A proline in a loop marks the site on this target, a bacterial PAS domain-containing protein, with a polar helix nearby. The binder is a nanobody, and both chains are numbered sequentially rather than by an antibody scheme. All structures and binding effects here are computed predictions, not laboratory measurements.

Target: LYQYRLRPDGSSHFPCASARIQEIYGVAPEDVVEDATPAFAALHPEDRDRVHETIQASGQSLALWHDEYRVQFPDGRVIWVEGEASPEAMPDGSILWHGYIHDVTSRRRSAEELRLAAKVFEHAGEGILVTDAQGHIVNVNRAFSVITGYAREEVMGQTPRLLESDRYDDEFY

Starting binder: EVQLVESGGGLVQAGGSLRLSCVASGITDPNSWRAWYRQPPGNERDWVATINPAGPAYADSVKGRFTVSRDNAKNTLYLQMNSLEPEDTATYYCWDIFKQIWGQGTLVTVSS

Modelled complex:
Amino acid sequence: LYQYRLRPDGSSHFPCASARIQEIYGVAPEDVVEDATPAFAALHPEDRDRVHETIQASGQSLALWHDEYRVQFPDGRVIWVEGEASPEAMPDGSILWHGYIHDVTSRRRSAEELRLAAKVFEHAGEGILVTDAQGHIVNVNRAFSVITGYAREEVMGQTPRLLESDRYDDEFY
Amino acid sequence: EVQLVESGGGLVQAGGSLRLSCVASGITDPNSWRAWYRQPPGNERDWVATINPAGPAYADSVKGRFTVSRDNAKNTLYLQMNSLEPEDTATYYCWDIFKQIWGQGTLVTVSS
Repeated sequence: LYQYRLRPDGSSHFPCASARIQEIYGVAPEDVVEDATPAFAALHPEDRDRVHETIQASGQSLALWHDEYRVQFPDGRVIWVEGEASPEAMPDGSILWHGYIHDVTSRRRSAEELRLAAKVFEHAGEGILVTDAQGHIVNVNRAFSVITGYAREEVMGQTPRLLESDRYDDEFY
Repeated sequence: EVQLVESGGGLVQAGGSLRLSCVASGITDPNSWRAWYRQPPGNERDWVATINPAGPAYADSVKGRFTVSRDNAKNTLYLQMNSLEPEDTATYYCWDIFKQIWGQGTLVTVSS
């Protein structure tokens, strides 16, 4: 959990940040308690301006801030971070965000691997059909539909032997 | 494109008052942070006052003497300066935080 504060004079800082900010941004909490600059310098250069824009839009409208962006460590390692925070207008004229950040690199990598596997499955040159342990069809790729003439929706949940055949029924098992 | 034009500066005796205006041209966001800064002769620009969604805010040196306000229908930011002191002598700039745009400034000179 953290708090981020944008003061009326344009300066900003993290008045409350857990040790997690060091894990995720590579900056010590004490280095940003008075000045947020080290945290923003940790952002991947390609994401800095965009992240500033999403924060500014949140502070301008007082709407929830949500963003996903990269952090680049000095050694070149890059992680993905998701941040979410609620802005609050303070009596002193500052805007205070209450929120959290967390490393989503593993989630994003897994989603990309799944997306790539789905593309390979869908665009493979051979018809592919996947069944559960009981033999019911749970998925087919594009080539299966082209070869057999069945749309995915027509075959889901059925057994391959129950389909009116084209020449590939036995070959797909 | 947004442009900011300040006006209302001039020479005033200590204890006097001035009202500065900053007119924004172009399409502006009524919720945008708008601020006054000042640059005393030979010194850096200092923050004076801001109006944002949290309301008006002031530097300690001007609290109780200056009032920032805006008229969204006219796209105009105002700074009412009362009880002026020679230390208030500076070029006053209007600033829009999100557009990162400065005006050209208007000079205020407070004589003792």

Each step substitutes binder residues in the parent, the best design so far.

## Step 1

Q: Ser32 grazes the target's Gln60, and Phe98 packs on its Gln56 and Gln60. Would Ser32Gln + Phe98Leu help or hurt the predicted interaction?

A: Help, and both carry forward. Gln32 packs on Gln60, Leu98 lies against Ala57 and Gln60, and the binder's Trp33 gains a backbone hydrogen bond to Gln60. The pair may fit this helix more closely.

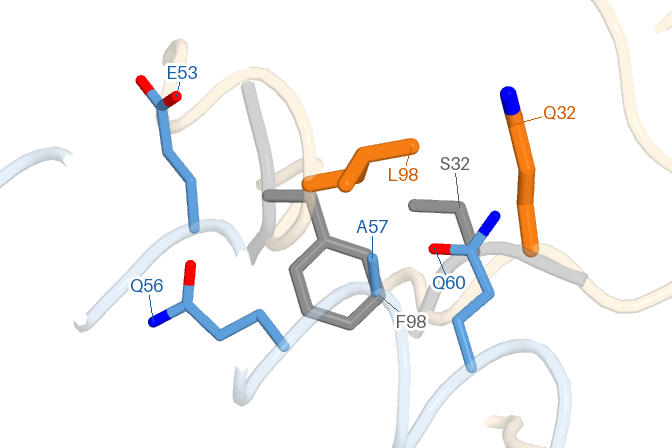
Ser32Gln + Phe98Leu by Gln56, Ala57 and Gln60, with old side chains gray, new ones orange and target residues blue. In every panel, a dashed line is a polar contact in that particular model; the text follows the consensus of the predictions, so the two can differ.

## Step 2

Q: Thr50 packs on the target's Pro8 and hydrogen-bonds to its backbone, while Pro53 rests on its Gln60 and Leu62. Does Thr50Met + Pro53Tyr help or harm modelled binding?

A: It harms it greatly, leaving no reliable pose. Methionine lacks threonine's hydroxyl, and tyrosine may be too bulky.

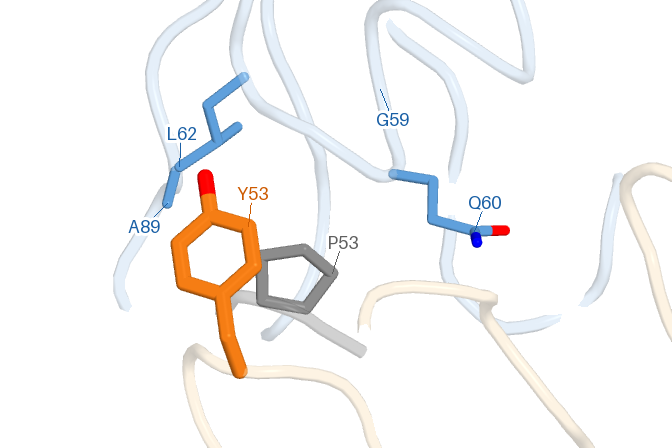
Pro53Tyr, overlaid on the parent's pose, near Gln60 and Leu62.

## Step 3

Q: Thr50 bonds to the target backbone at Pro8, and Asn52 at Gly93. Does Thr50Val + Asn52Asp gain or lose predicted affinity?

A: It loses heavily, with no dependable placement. Both substitutions preserve shape but remove hydrogen-bond donors, which backbone carbonyls here may need.

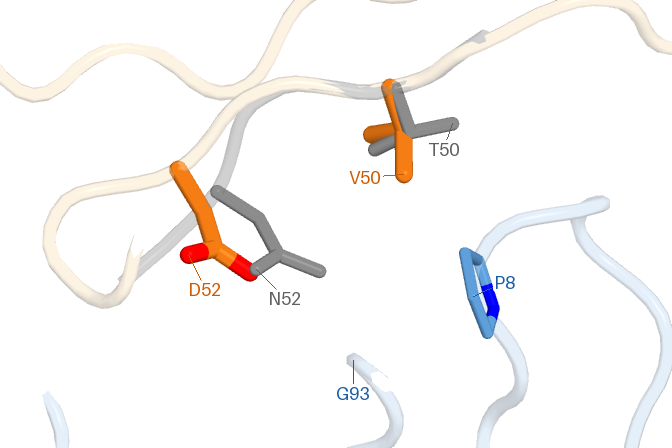
Thr50Val + Asn52Asp, overlaid on the parent's pose, near Pro8 and Gly93.

## Step 4

Q: Asn31 brushes the target's Gln60, and Asn52 bonds to its Gly93. What verdict would you give Asn31Gly + Asn52Lys?

A: Very unfavourable; predicted binding drops and the pose becomes uncertain. Lysine may overshoot Gly93, or glycine may loosen CDR1.

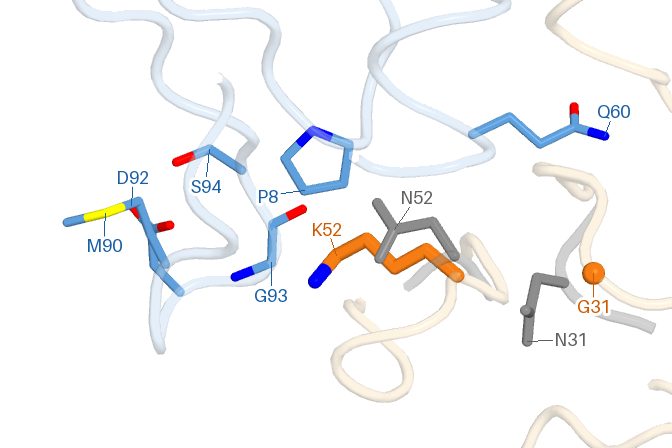
Asn31Gly + Asn52Lys, overlaid on the parent's pose, near Gln60, Asp92 and Gly93.

## Step 5

Q: Asp29 now only skims the target's Gln60, and Gln100 its Gln56. Would Asp29Phe + Gln100Arg help or hurt in the model?

A: Help, so this becomes the parent. Arg100 forms a salt bridge with Asp49 and packs on Gln56, while Phe29 finds no lasting contact. The binder's backbone bond to Gln60 moves from Trp33 to Gln32. Charge pairing is the likeliest explanation, though untested alone.

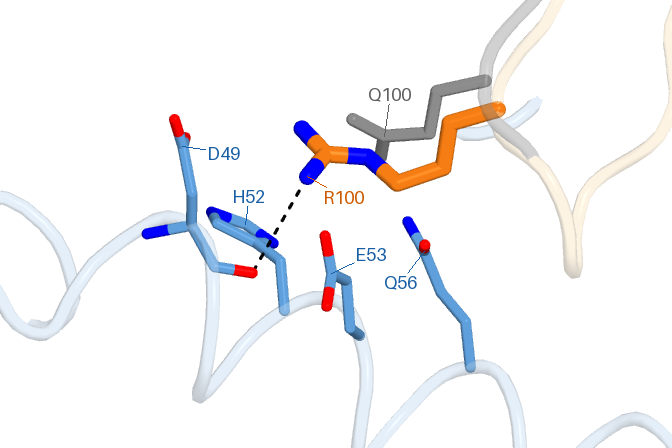
Gln100Arg near Asp49, His52 and Gln56.

## Step 6

Q: Pro53 packs on the target's Gln60 and Leu62, and Ile97 on its Gln56. Does Pro53Ile + Ile97Gln help or harm predicted binding?

A: It helps, and both are kept. Ile53 packs on Ser61 and Leu62. Gln97 retains Gln56 and makes a backbone hydrogen bond to His52, and the binder's Leu98 reaches Glu53. Gln32 loses its hold on Gln60, and Trp33 leaves Ile95. Better seating of CDR3 along the polar helix may outweigh those losses.

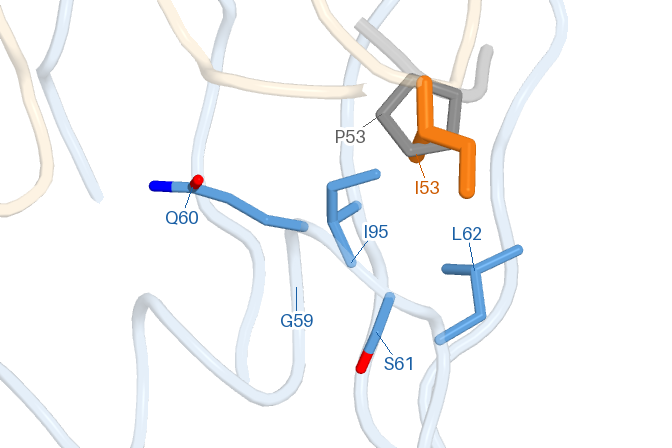
Pro53Ile near Gln60, Ser61 and Leu62.

## Step 7

Q: Trp33 covers the target's Leu6, Arg7, Pro8 and Gln60. Leu98 packs on its Glu53 and Gln56, with a backbone bond to His52. Does Trp33Tyr + Leu98Asp gain or lose computed affinity?

A: It loses a great deal, and no convincing pose emerges. Tyrosine offers a smaller ring, and aspartate may be repelled by Glu53.

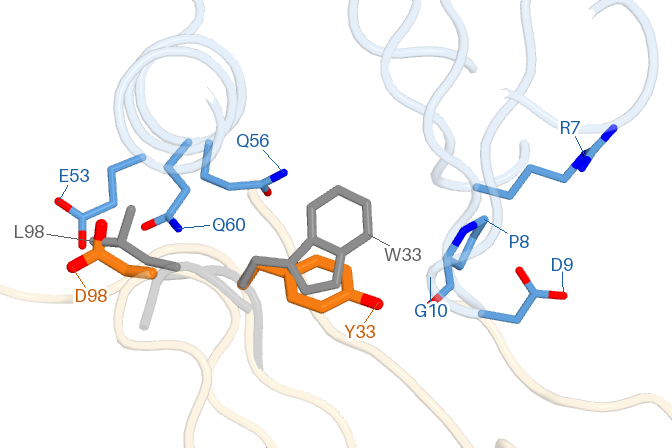
Trp33Tyr + Leu98Asp, overlaid on the parent's pose, near Arg7, Pro8 and Glu53.

## Step 8

Q: Asn52 bonds to the target's Gly93, and Ile53 packs on its Ser61 and Leu62. What is the verdict on Asn52His + Ile53Thr?

A: Strongly unfavourable for predicted binding, with no settled pose. Histidine may not reproduce asparagine's bonding geometry, and threonine offers Leu62 less nonpolar surface.

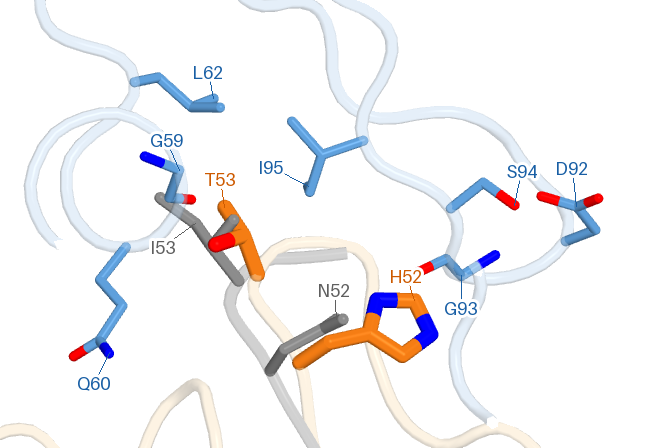
Asn52His + Ile53Thr, overlaid on the parent's pose, near Leu62 and Gly93.

## Step 9

Q: Gln32 lightly touches the target's Gln60, while Arg100 pairs with its Asp49 and packs on His52. Would Gln32Gly + Arg100Asn help or hurt the modelled interaction?

A: Hurt, badly. Gly32 still grazes Gln60, but short, neutral Asn100 holds nothing steadily. The binder's Gln97 loses its His52 bond and Leu98 leaves Glu53, although Trp33 regains Ile95. This suggests that the salt bridge steadies CDR3.

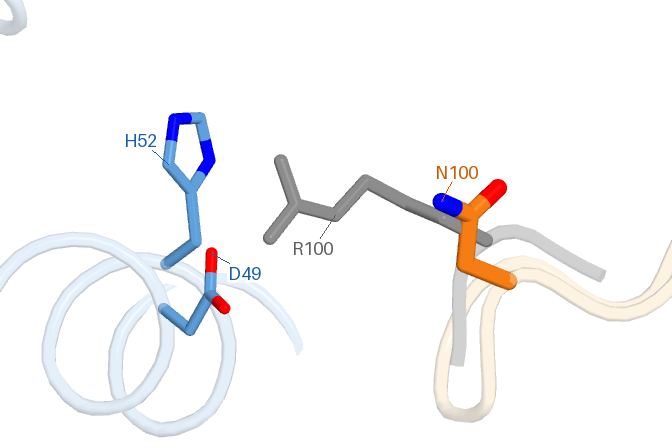
Arg100Asn near Asp49 and His52.

## Step 10

Q: Trp33 spans the target's Leu6, Arg7, Pro8 and Gln60, and Arg100 meets its Asp49 and His52. Does Trp33Met + Arg100His help or harm predicted binding?

A: It harms it severely, and the binder cannot be placed with confidence. Methionine lacks the broad ring, and histidine is short and mostly uncharged; either could be responsible.

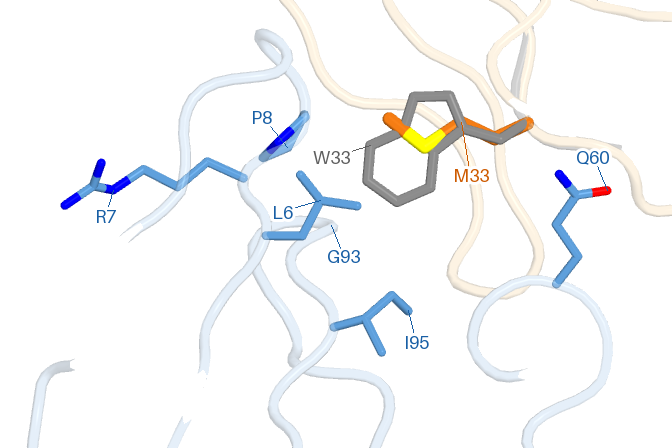
Trp33Met, overlaid on the parent's pose, near Leu6, Arg7, Pro8 and Gln60.

## Step 11

Q: Asn31 skims the target's Gln60, and Leu98 sits against its His52, Glu53 and Gln56. Does Asn31Leu + Leu98Tyr gain or lose predicted affinity?

A: It loses sharply, without a trustworthy pose. Phenylalanine was accommodated at 98 earlier, so a ring alone is a weak explanation. Tyrosine's hydroxyl, the shifted CDR3 contacts or Leu31 could matter.

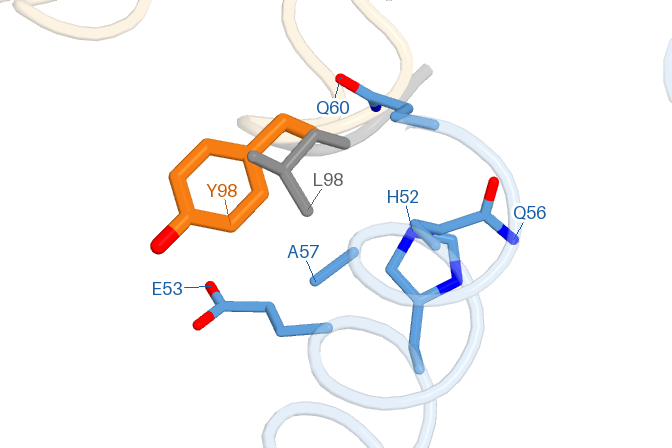
Leu98Tyr, overlaid on the parent's pose, near His52, Glu53 and Gln56.

## Step 12

Q: Gln32 brushes the target's Gln60, and Ala54 packs on its Gly93. What verdict does Gln32Ala + Ala54Val earn?

A: Unfavourable; modelled binding goes down. Ala32 still brushes Gln60, and Val54 touches Ala89 as well as Gly93. These contacts do not explain the decline.

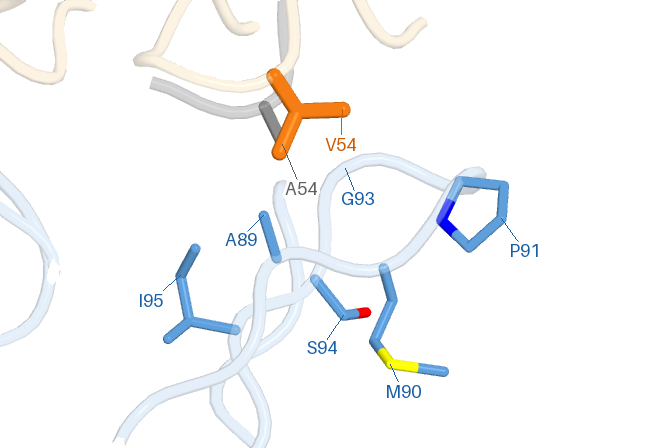
Ala54Val near Ala89 and Gly93.

## Step 13

Q: Asn52 bonds to the target's Gly93, and Arg100 engages its Asp49 and His52. Would Asn52Phe + Arg100Asn help or hurt predicted binding?

A: Hurt, by a wide margin, with no credible pose. Phenylalanine's side chain cannot make the hydrogen bond, nor asparagine the salt bridge, so both anchors are probably lost.

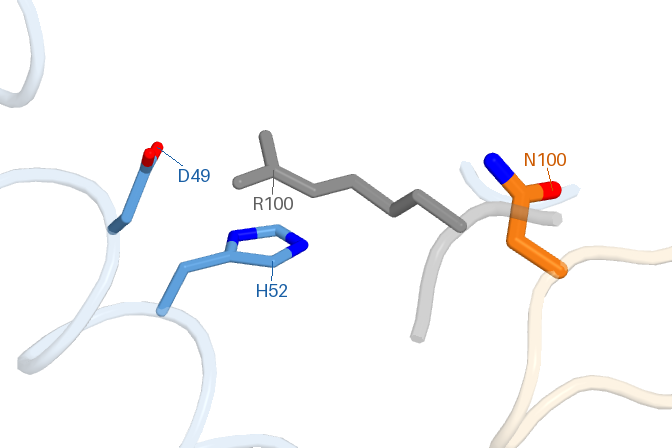
Arg100Asn near the target's Asp49 and His52.

## Step 14

Q: Thr50 bonds to and packs on the target's Pro8, while Leu98 contacts its His52, Glu53 and Gln56. Does Thr50Ile + Leu98Ile help or harm computed binding?

A: It harms it greatly, leaving the pose unresolved. Like methionine and valine, isoleucine at 50 has no hydroxyl for Pro8. Branching near the backbone at 98 may also disturb CDR3.

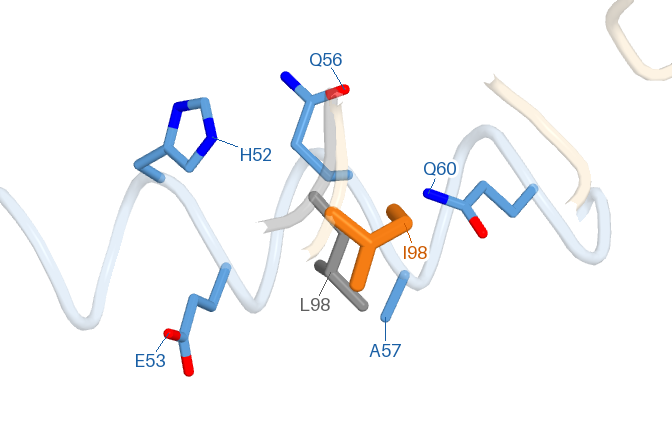
Leu98Ile, overlaid on the parent's pose, near His52, Glu53 and Gln56.

## Step 15

Q: Gln32 grazes the target's Gln60, and Ile53 rests on its Ser61 and Leu62. Does Gln32Ser + Ile53Thr gain or lose predicted affinity?

A: It loses affinity. Ser32 still grazes Gln60, while Thr53 bonds to the Gly59 backbone and packs on Gln60. The binder's Trp33 picks up Ile95 but leaves Arg7, Pro8 and Gln60, which may cost more than the new bond provides.

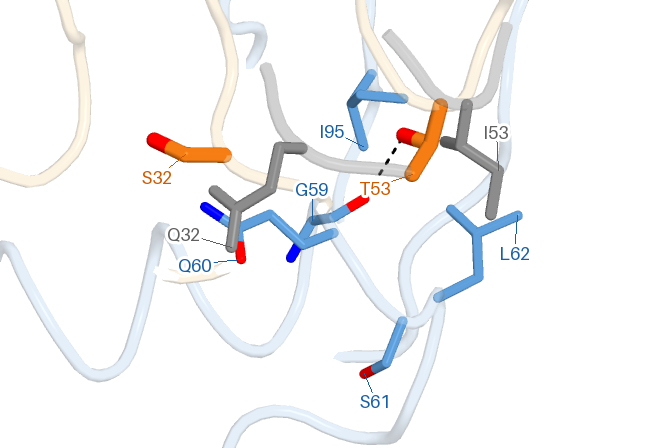
Gln32Ser + Ile53Thr near Gly59, Gln60, Ser61 and Leu62.

## What the target wants

The best design comes from step 6 and carries Asp29Phe + Ser32Gln + Pro53Ile + Ile97Gln + Phe98Leu + Gln100Arg. It is predicted to bind far better than the start, with moderate confidence in its interface.

Final binder: EVQLVESGGGLVQAGGSLRLSCVASGITFPNQWRAWYRQPPGNERDWVATINIAGPAYADSVKGRFTVSRDNAKNTLYLQMNSLEPEDTATYYCWDQLKRIWGQGTLVTVSS

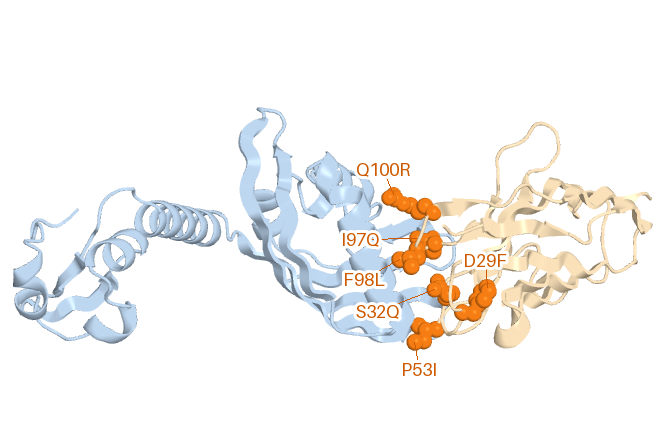
The final complex, with the target pale blue, the binder pale orange and substituted side chains as orange spheres.

Because substitutions came in pairs, each position's role is inferred. Around the target's Pro8 and Asp9, the predictions favor the binder's broad Trp33 ring and Thr50 hydroxyl, supported by Tyr37, Trp47 and Ala57. They favor Asn52 bonding to the target's Gly93, small Ala54 beside it, and nonpolar Ile53 against the target's Leu62.

Along the helix, they favor the binder's Gln97 and Leu98 packing on Gln56 and making backbone bonds to His52. Long, positive side chains suit the target's acids, with Lys99 pairing with Glu53 and Arg100 with Asp49.

The predictions argue against shrinking the binder's Trp33 or Gln32, removing the Thr50 hydroxyl, replacing Asn52, putting acid at 98, or giving up the charge and reach of Arg100.